# Nanobody swaps against a Brumimicrobium DUF7793 protein

Target, a DUF7793 domain-containing protein from Brumimicrobium (possibly one domain of it): MKNKVEFDSPVAHIIKDERGFFLFTLKDTTSVYDLEETRQQFDFFINNSNGKPYKVLMDATGSFTFPTEEAFEYFFEHNKEVNKTAIVVTSLPMQLLMGHMLKHERTTNTKLFKSRDEAVEWLTSSLL

Starting nanobody (VHH): QVQLVESGGGLVQPGGSLRLSCAASRSISSIIVVGWYRQAPGKERESVASHGSDGSTAYADSVKGRFTISRDNAKNTVYLQMNSLKPEDTAVYYCTTASRRIRRFSWGQGTQVTVSS

This is the structural model for those sequences.
């Protein structure tokens, strides 16, 4: 049971990365990314962050799945401003869809990137 | 929920043009994004073009300047105009849509485009 912190569901695989963020891999699945899945993901982040601000790198490059409306709303209601989420998407439809949804929410702590390197740089930046 | 039917594929010579159509079974005015993907034999599916409800567009680098995506909400149809076609464009082309309430993209059955002498 060693030093590995891991969340695994039909929708997502999440581990703590040695660079100081959760590495969230979104699976290409027919399972529904619903409210219950999202609550479990947030419980995982909270239970494994020791009450400190946390950072998430979401790799969505291999998936055409995205949250239900209720799951999406839950994310923005519970994603505190001190926590950062970087979302990596390379497919053009996913870029437009996620960009549209994020612009609607007017968030500054969740951003889209086309490059994993740029996402990591933003997540590990001291600038807030 | 949304059924998508692609058409307009076929055999064309290099340098030629084709216009693909994607007819939707329901109004596309509520759809946030529409797009085109393609898959060649033995290769992974790749995105080609997308069109957002706000009028924004995006294209793969390999097709910029040659392909144009458009939508006609009154006809519930999405188009992909393909000019200056190359053998590398040979693939099955799929139309896709996503809306705020759909938990994943809807896909059509695909239409074959073959670019060969």
């Amino acid at each position: 049971m060693k030093n590995k912190v891991e969340f695994d569901s039909p929708v997502a695989h999440i581990i703590k990365d040695e660079r100081g963020f959760f590495l969230f891999t979104l699976k290409d699945t027919t399972s529904v990314y619903d409210l219950e899945e999202t609550r479990q993901q947030f419980d995982f982040f909270i239970n494994n962050s020791n009450g400190k601000p946390y950072k998430v790198l979401m790799d969505a490059t291999g998936s055409f799945t995205f949250p239900t409306e209720e799951a999406f709303e839950y994310f923005f209601e519970h994603n505190k401003e001190v926590n950062k989420t970087a979302i990596v998407v390379t497919s053009l439809p996913m870029q437009l869809l996620m960009g549209h949804m994020l612009k609607h929410e007017r968030t500054t702590n969740t951003k889209l990137f086309k490059s994993r390197d740029e996402a990591v740089e933003w997540l590990t930046s001291s600038l807030l | 929920q949304v059924q998508l039917v692609e058409s307009g594929g076929g055999l064309v010579q290099p340098g030629g043009s084709l216009r693909l159509s994607c007819a939707a079974s329901r109004s596309i005015s509520s759809i946030i994004v529409v797009g085109w993907y393609r898959q060649a034999p033995g290769k992974e599916r790749e995105s080609v073009a997308s069109h957002g409800s706000d009028g924004s567009t995006a294209y793969a680098d390999s097709v910029k300047g040659r392909f144009t995506i458009s939508r006609d909400n009154a006809k519930n149809t999405v188009y992909l105009q393909m000019n200056s076609l190359k053998p590398e464009d040979t693939a099955v082309y799929y139309c896709t849509t996503a809306s705020r309430r759909i938990r994943r993209f809807s896909w059509g059955q695909g239409t074959q485009v073959t670019v060969s002498s």

The modelled site on the target comprised helical residues Glu69, Phe72, Leu92, Pro93, Met94, Leu96, Leu97, His100 and Met101, and loop residues Phe64, Phe66, Pro67, Thr68 and Ser91. Numbering is sequential along each chain and follows no antibody scheme.

All structures and binding changes came from computer prediction, not from experiments. Each mutant was made from the best design so far, the incumbent, and compared with it.

## CDR1 and CDR2

G35A, in CDR1, was predicted to leave binding about the same. Neither the starting nanobody nor this mutant could be placed reliably on the target, so there were no contacts to compare. The starting design remained the incumbent.

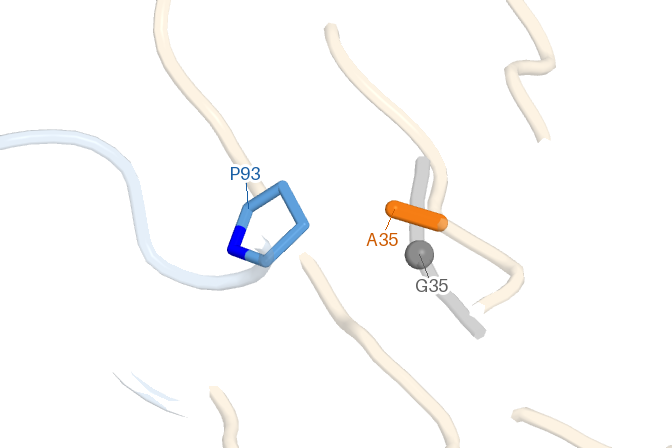
G35A near target Pro93, with the old side chain in gray, the new one in orange and the target in blue. Each close-up shows one of several predicted models, with close polar atoms joined by dashes; some don't hold up in repeat predictions, and the text doesn't count them.

H51W, in CDR2, was expected to help and became the incumbent. The nanobody now had a credible position on the target, although Trp51 only grazed target Leu96. A larger, more hydrophobic ring may suit this leucine-rich surface, but so light a contact explained little of the gain.

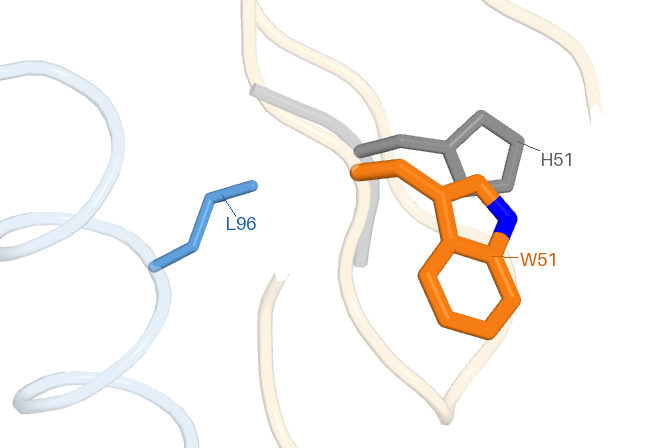
H51W with target Leu96.

The neighbouring swap S50I was predicted to weaken binding greatly. Ser50 had rested against target Leu92, Pro93 and Leu96, whereas the isoleucine mutant had no reliable placement. Despite the nonpolar surroundings, a branched side chain may have fitted poorly, and serine stayed.

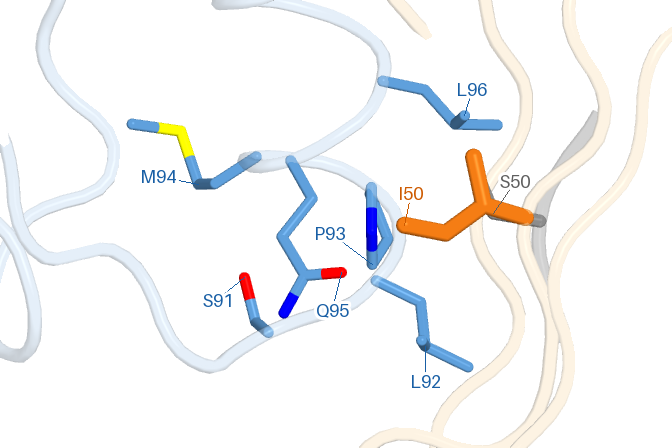
S50I laid onto the earlier design's pose, with target Ser91 through Leu96.

## CDR3 and CDR2

Y59F/R100K was predicted to be harmless but no improvement, and was not kept. In CDR2, either ring at position 59 only brushed target Leu92. In CDR3, Arg100 had formed a salt bridge with target Glu69, while Lys100 found no steady partner. Binder Ala58 also lost contact with target Leu96, so neither interaction appeared essential.

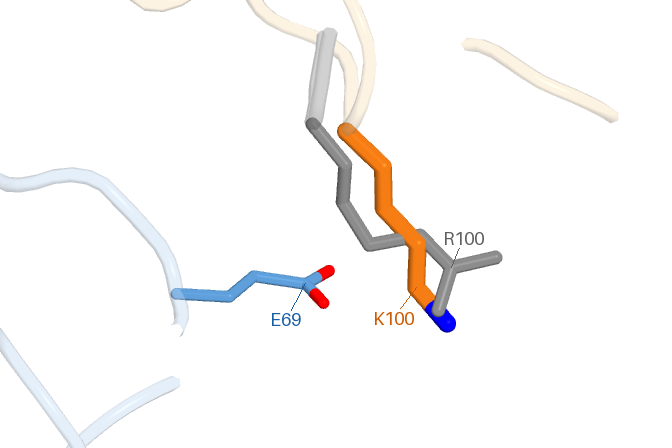
R100K with target Glu69.

The CDR3 mutant A98F was expected to be a much stronger binder and took over as incumbent. Alanine had reached only target Phe66, but phenylalanine also reached Leu97 and Met101, spanning loop and helix. Three contacts disappeared: binder Ile32 against target Leu97, the Arg100 salt bridge, and a backbone hydrogen bond between binder Arg103 and target Phe66. Burying a ring among hydrophobic side chains probably outweighed those losses.

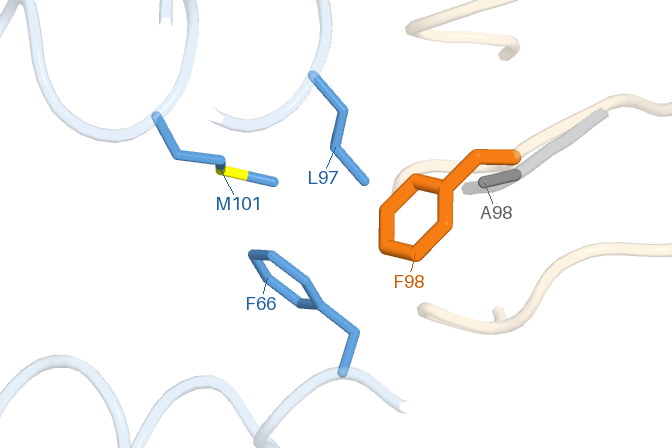
A98F with target Phe66, Leu97 and Met101.

Back in CDR2, S50Y was expected to hurt and was dropped. Tyrosine kept serine's contacts with target Leu92 and Pro93 but lost Leu96. The binder's framework Tyr37 also lost its packing against target Phe64 and Ser91, along with its hydrogen bond to Ser91. Accommodating the ring may have shifted the adjacent framework.

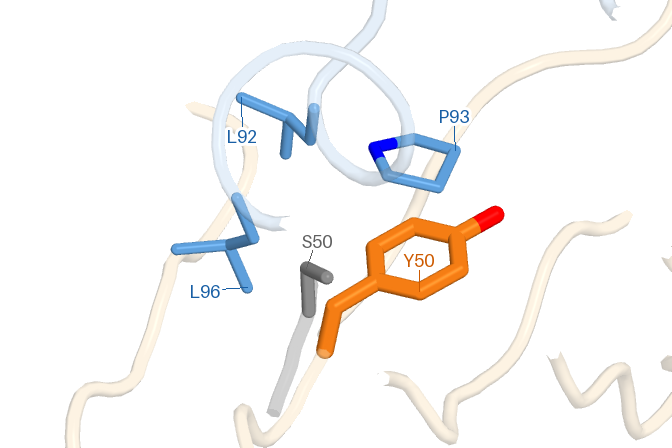
S50Y with target Leu92, Pro93 and Leu96.

The CDR3 pair F98N/R103K was predicted to be very harmful and was discarded. Asn98 touched only target Phe66, giving up Leu97 and Met101. Arg103 had lain against target Phe66 and Glu69 and hydrogen-bonded to the Pro67 backbone, whereas Lys103 contacted Phe66 and Thr68. Losing the aromatic ring was a plausible cause, but the effects of the two swaps could not be separated.

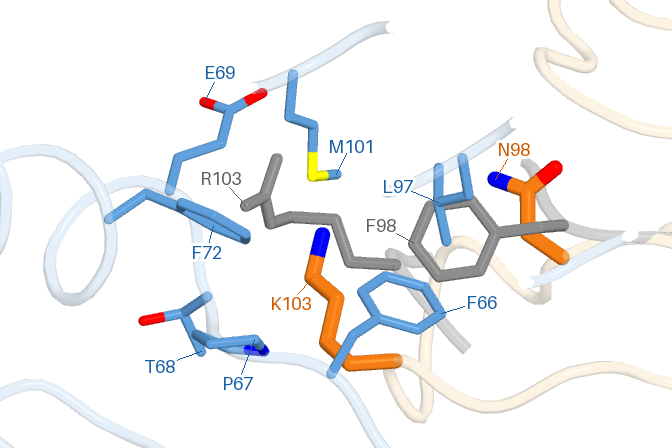
F98N/R103K with target Phe66, Pro67, Thr68, Glu69, Phe72, Leu97 and Met101.

With S50Q, the nanobody was expected to be a much weaker binder, and the incumbent stood. Where serine had met target Leu92, Pro93 and Leu96, glutamine gave no dependable complex. Keeping the side chain polar was evidently not enough, perhaps because glutamine needed more room.

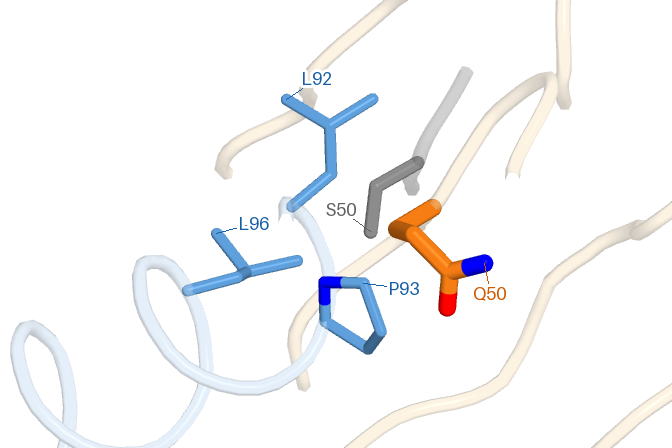
S50Q with target Leu92, Pro93 and Leu96.

R101E/F105W, both in CDR3, was predicted to strengthen binding, and both swaps were carried forward. Trp105 retained phenylalanine's contacts with target Phe64, Met94 and Leu97 and added Pro93. Binder position 101 had no lasting target contact with either charge. The broader ring offered the more visible explanation, though a contribution from the charge reversal could not be excluded.

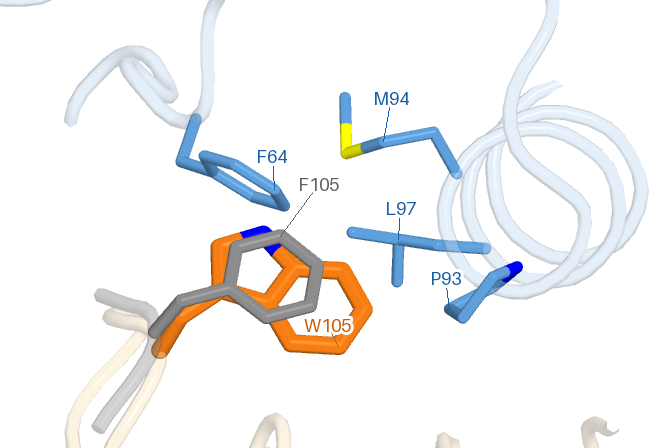
F105W with target Phe64, Pro93, Met94 and Leu97.

## CDR2 along the target helix

G52L was expected to make little difference and was not adopted. Gly52 had scarcely reached target Leu96, while leucine packed against both Leu96 and His100. Binder Val33 lost its own contact with Leu96, so the mutant may simply have traded one patch of packing for another.

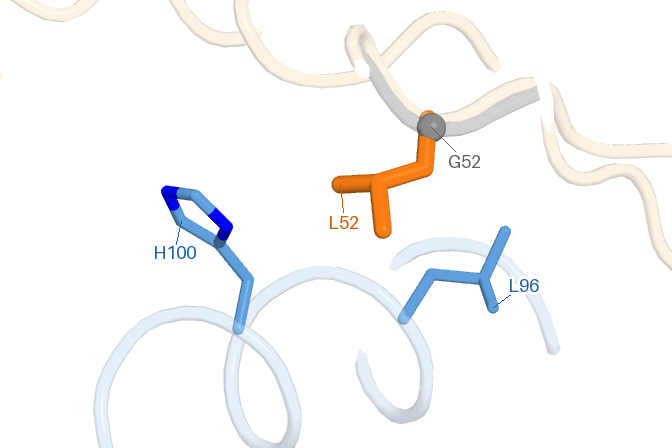
G52L with target Leu96 and His100.

For Y59K, predicted binding was essentially unchanged, and tyrosine stayed. Both side chains only skimmed target Leu92. Tolerance of phenylalanine and lysine alike suggested that position 59 lay at the margin of the interface.

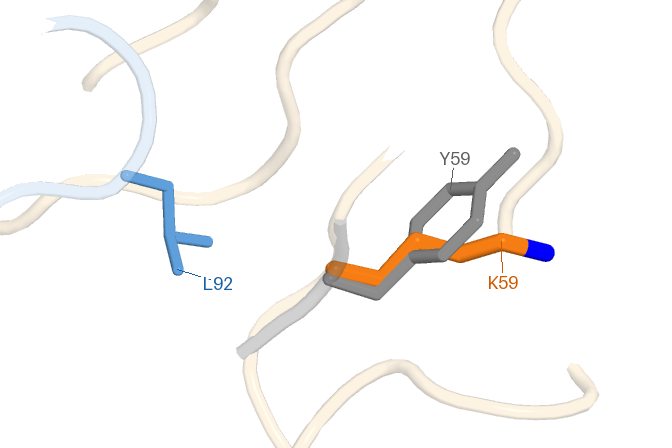
Y59K with target Leu92.

S50P was expected to hurt badly and was rejected. Proline kept all of serine's partners, target Leu92, Pro93 and Leu96, but the surroundings changed. Binder Tyr37 and Ser47 stopped packing against target Ser91, and Ser47 lost its hydrogen bond to the Leu92 backbone. New contacts from binder Ile32 to target Leu97 and from Ser47 to Pro93 did not compensate. Proline's rigid ring and missing backbone NH may have distorted the strand.

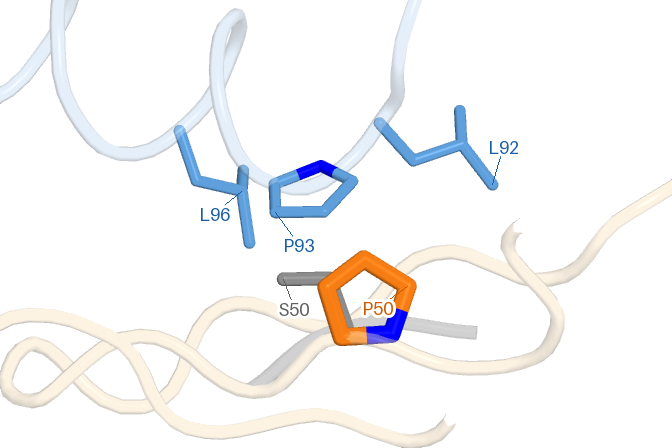
S50P with target Leu92, Pro93 and Leu96.

## CDR3 and CDR1 across the target loop and helix

W105Q, in CDR3, was predicted to weaken binding sharply, so tryptophan remained. Glutamine held on to target Phe64 but lost Pro93, Met94 and Leu97, and binder Arg103 left target Glu69. Binder Ile32, Ala58 and Phe98 gained contacts with target Leu97, Leu96 and Met94, respectively, without making up the difference. A flexible amide probably could not cover this hydrophobic patch as either aromatic ring had.

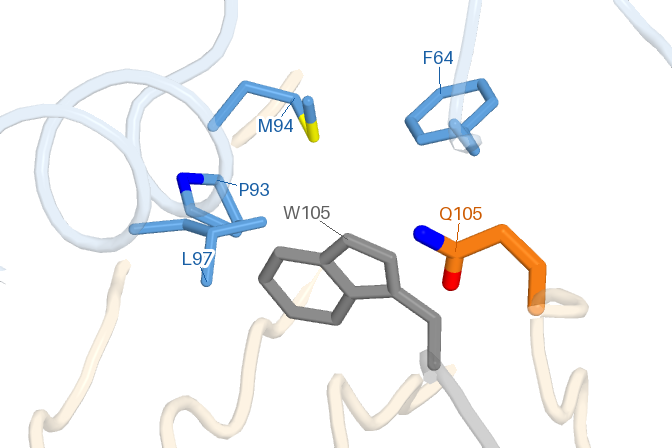
W105Q with target Phe64, Pro93, Met94 and Leu97.

In the same loop, R103Y was predicted to be helpful and became the incumbent. Tyrosine gave up arginine's hydrogen bond to the target Pro67 backbone, kept Phe66 and Glu69, and added Thr68 and Met101. Binder Ile32 also regained target Leu97. A ring with a polar tip seemed to suit this mix of nonpolar and polar residues, and a positive charge beside Glu69 was apparently unnecessary.

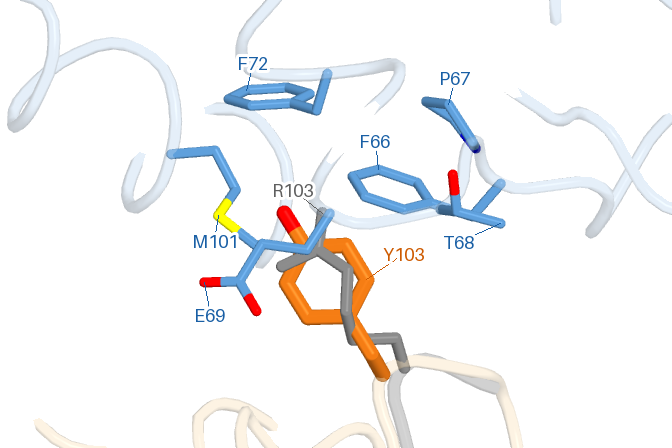
R103Y with target Phe66, Pro67, Thr68, Glu69, Phe72 and Met101.

The CDR1 mutant I32Q was expected to be a far weaker binder and was set aside. Isoleucine had packed against target Leu97 and His100, while glutamine made only glancing contact with these and Met101. The likely cost was the loss of snug hydrophobic packing against the helix.

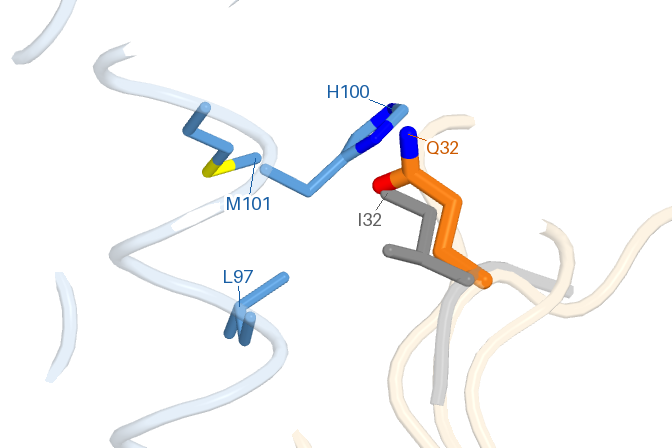
I32Q with target Leu97, His100 and Met101.

F98Y, in CDR3, was predicted to be very harmful, and phenylalanine was retained. Tyr98 still met target Phe66 and Leu97 but lost Met101. Binder Tyr103 also lost target Phe66 and Met101, and binder Ile32 lost Leu97. A new salt bridge from binder Asp54 to target Lys103 and a hydrogen bond from binder Trp105 to the target Phe64 backbone did not offset this. The added hydroxyl was probably hard to bury and may have unsettled the surrounding cluster.

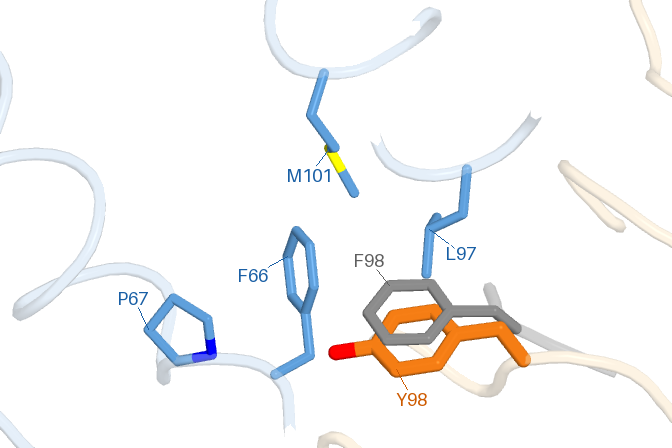
F98Y with target Phe66, Pro67, Leu97 and Met101.

## The whole interface

The best design was H51W/A98F/R101E/R103Y/F105W. It was expected to be a much stronger binder than the starting nanobody, and its interface was modelled with confidence.

Final sequence: QVQLVESGGGLVQPGGSLRLSCAASRSISSIIVVGWYRQAPGKERESVASWGSDGSTAYADSVKGRFTISRDNAKNTVYLQMNSLKPEDTAVYYCTTFSREIYRWSWGQGTQVTVSS

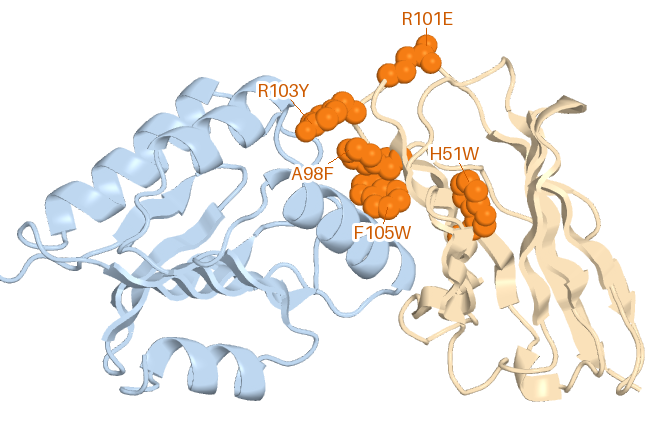
The final complex, with the target in pale blue, the binder in pale orange and the side chains that differ from the start as orange spheres.

The predictions favored an aromatic CDR3 spread over the target's hydrophobic loop and helix. Binder Phe98 covered target Phe66, Leu97 and Met101, while Tyr103 extended to the more polar Thr68 and Glu69. Binder Trp105 covered target Phe64, Pro93, Met94 and Leu97. In CDR1, aliphatic Ile32 and Val33 lined the helix.

The rest of the interface rested on a small serine at binder position 50, Ala58 against target Leu92, and the framework. Binder Tyr37, Arg45 and Trp107 met target Phe64, while Tyr37 and Ser47 hydrogen-bonded to target Ser91 and the Leu92 backbone, respectively, though none of these framework residues was varied. Trp51 was favored despite little direct contact, and the swaps tried at binder positions 52, 59 and 100 were tolerated without benefit.

The predictions argued against glutamine at binder positions 32 and 105, and against even an added hydroxyl on Phe98. They also disfavored every replacement tried for Ser50, where size alone was not the explanation, since bulky tyrosine did the least harm. Overall, they favored well-fitted nonpolar packing at the centre of the site over extra salt bridges or hydrogen bonds gained at its expense.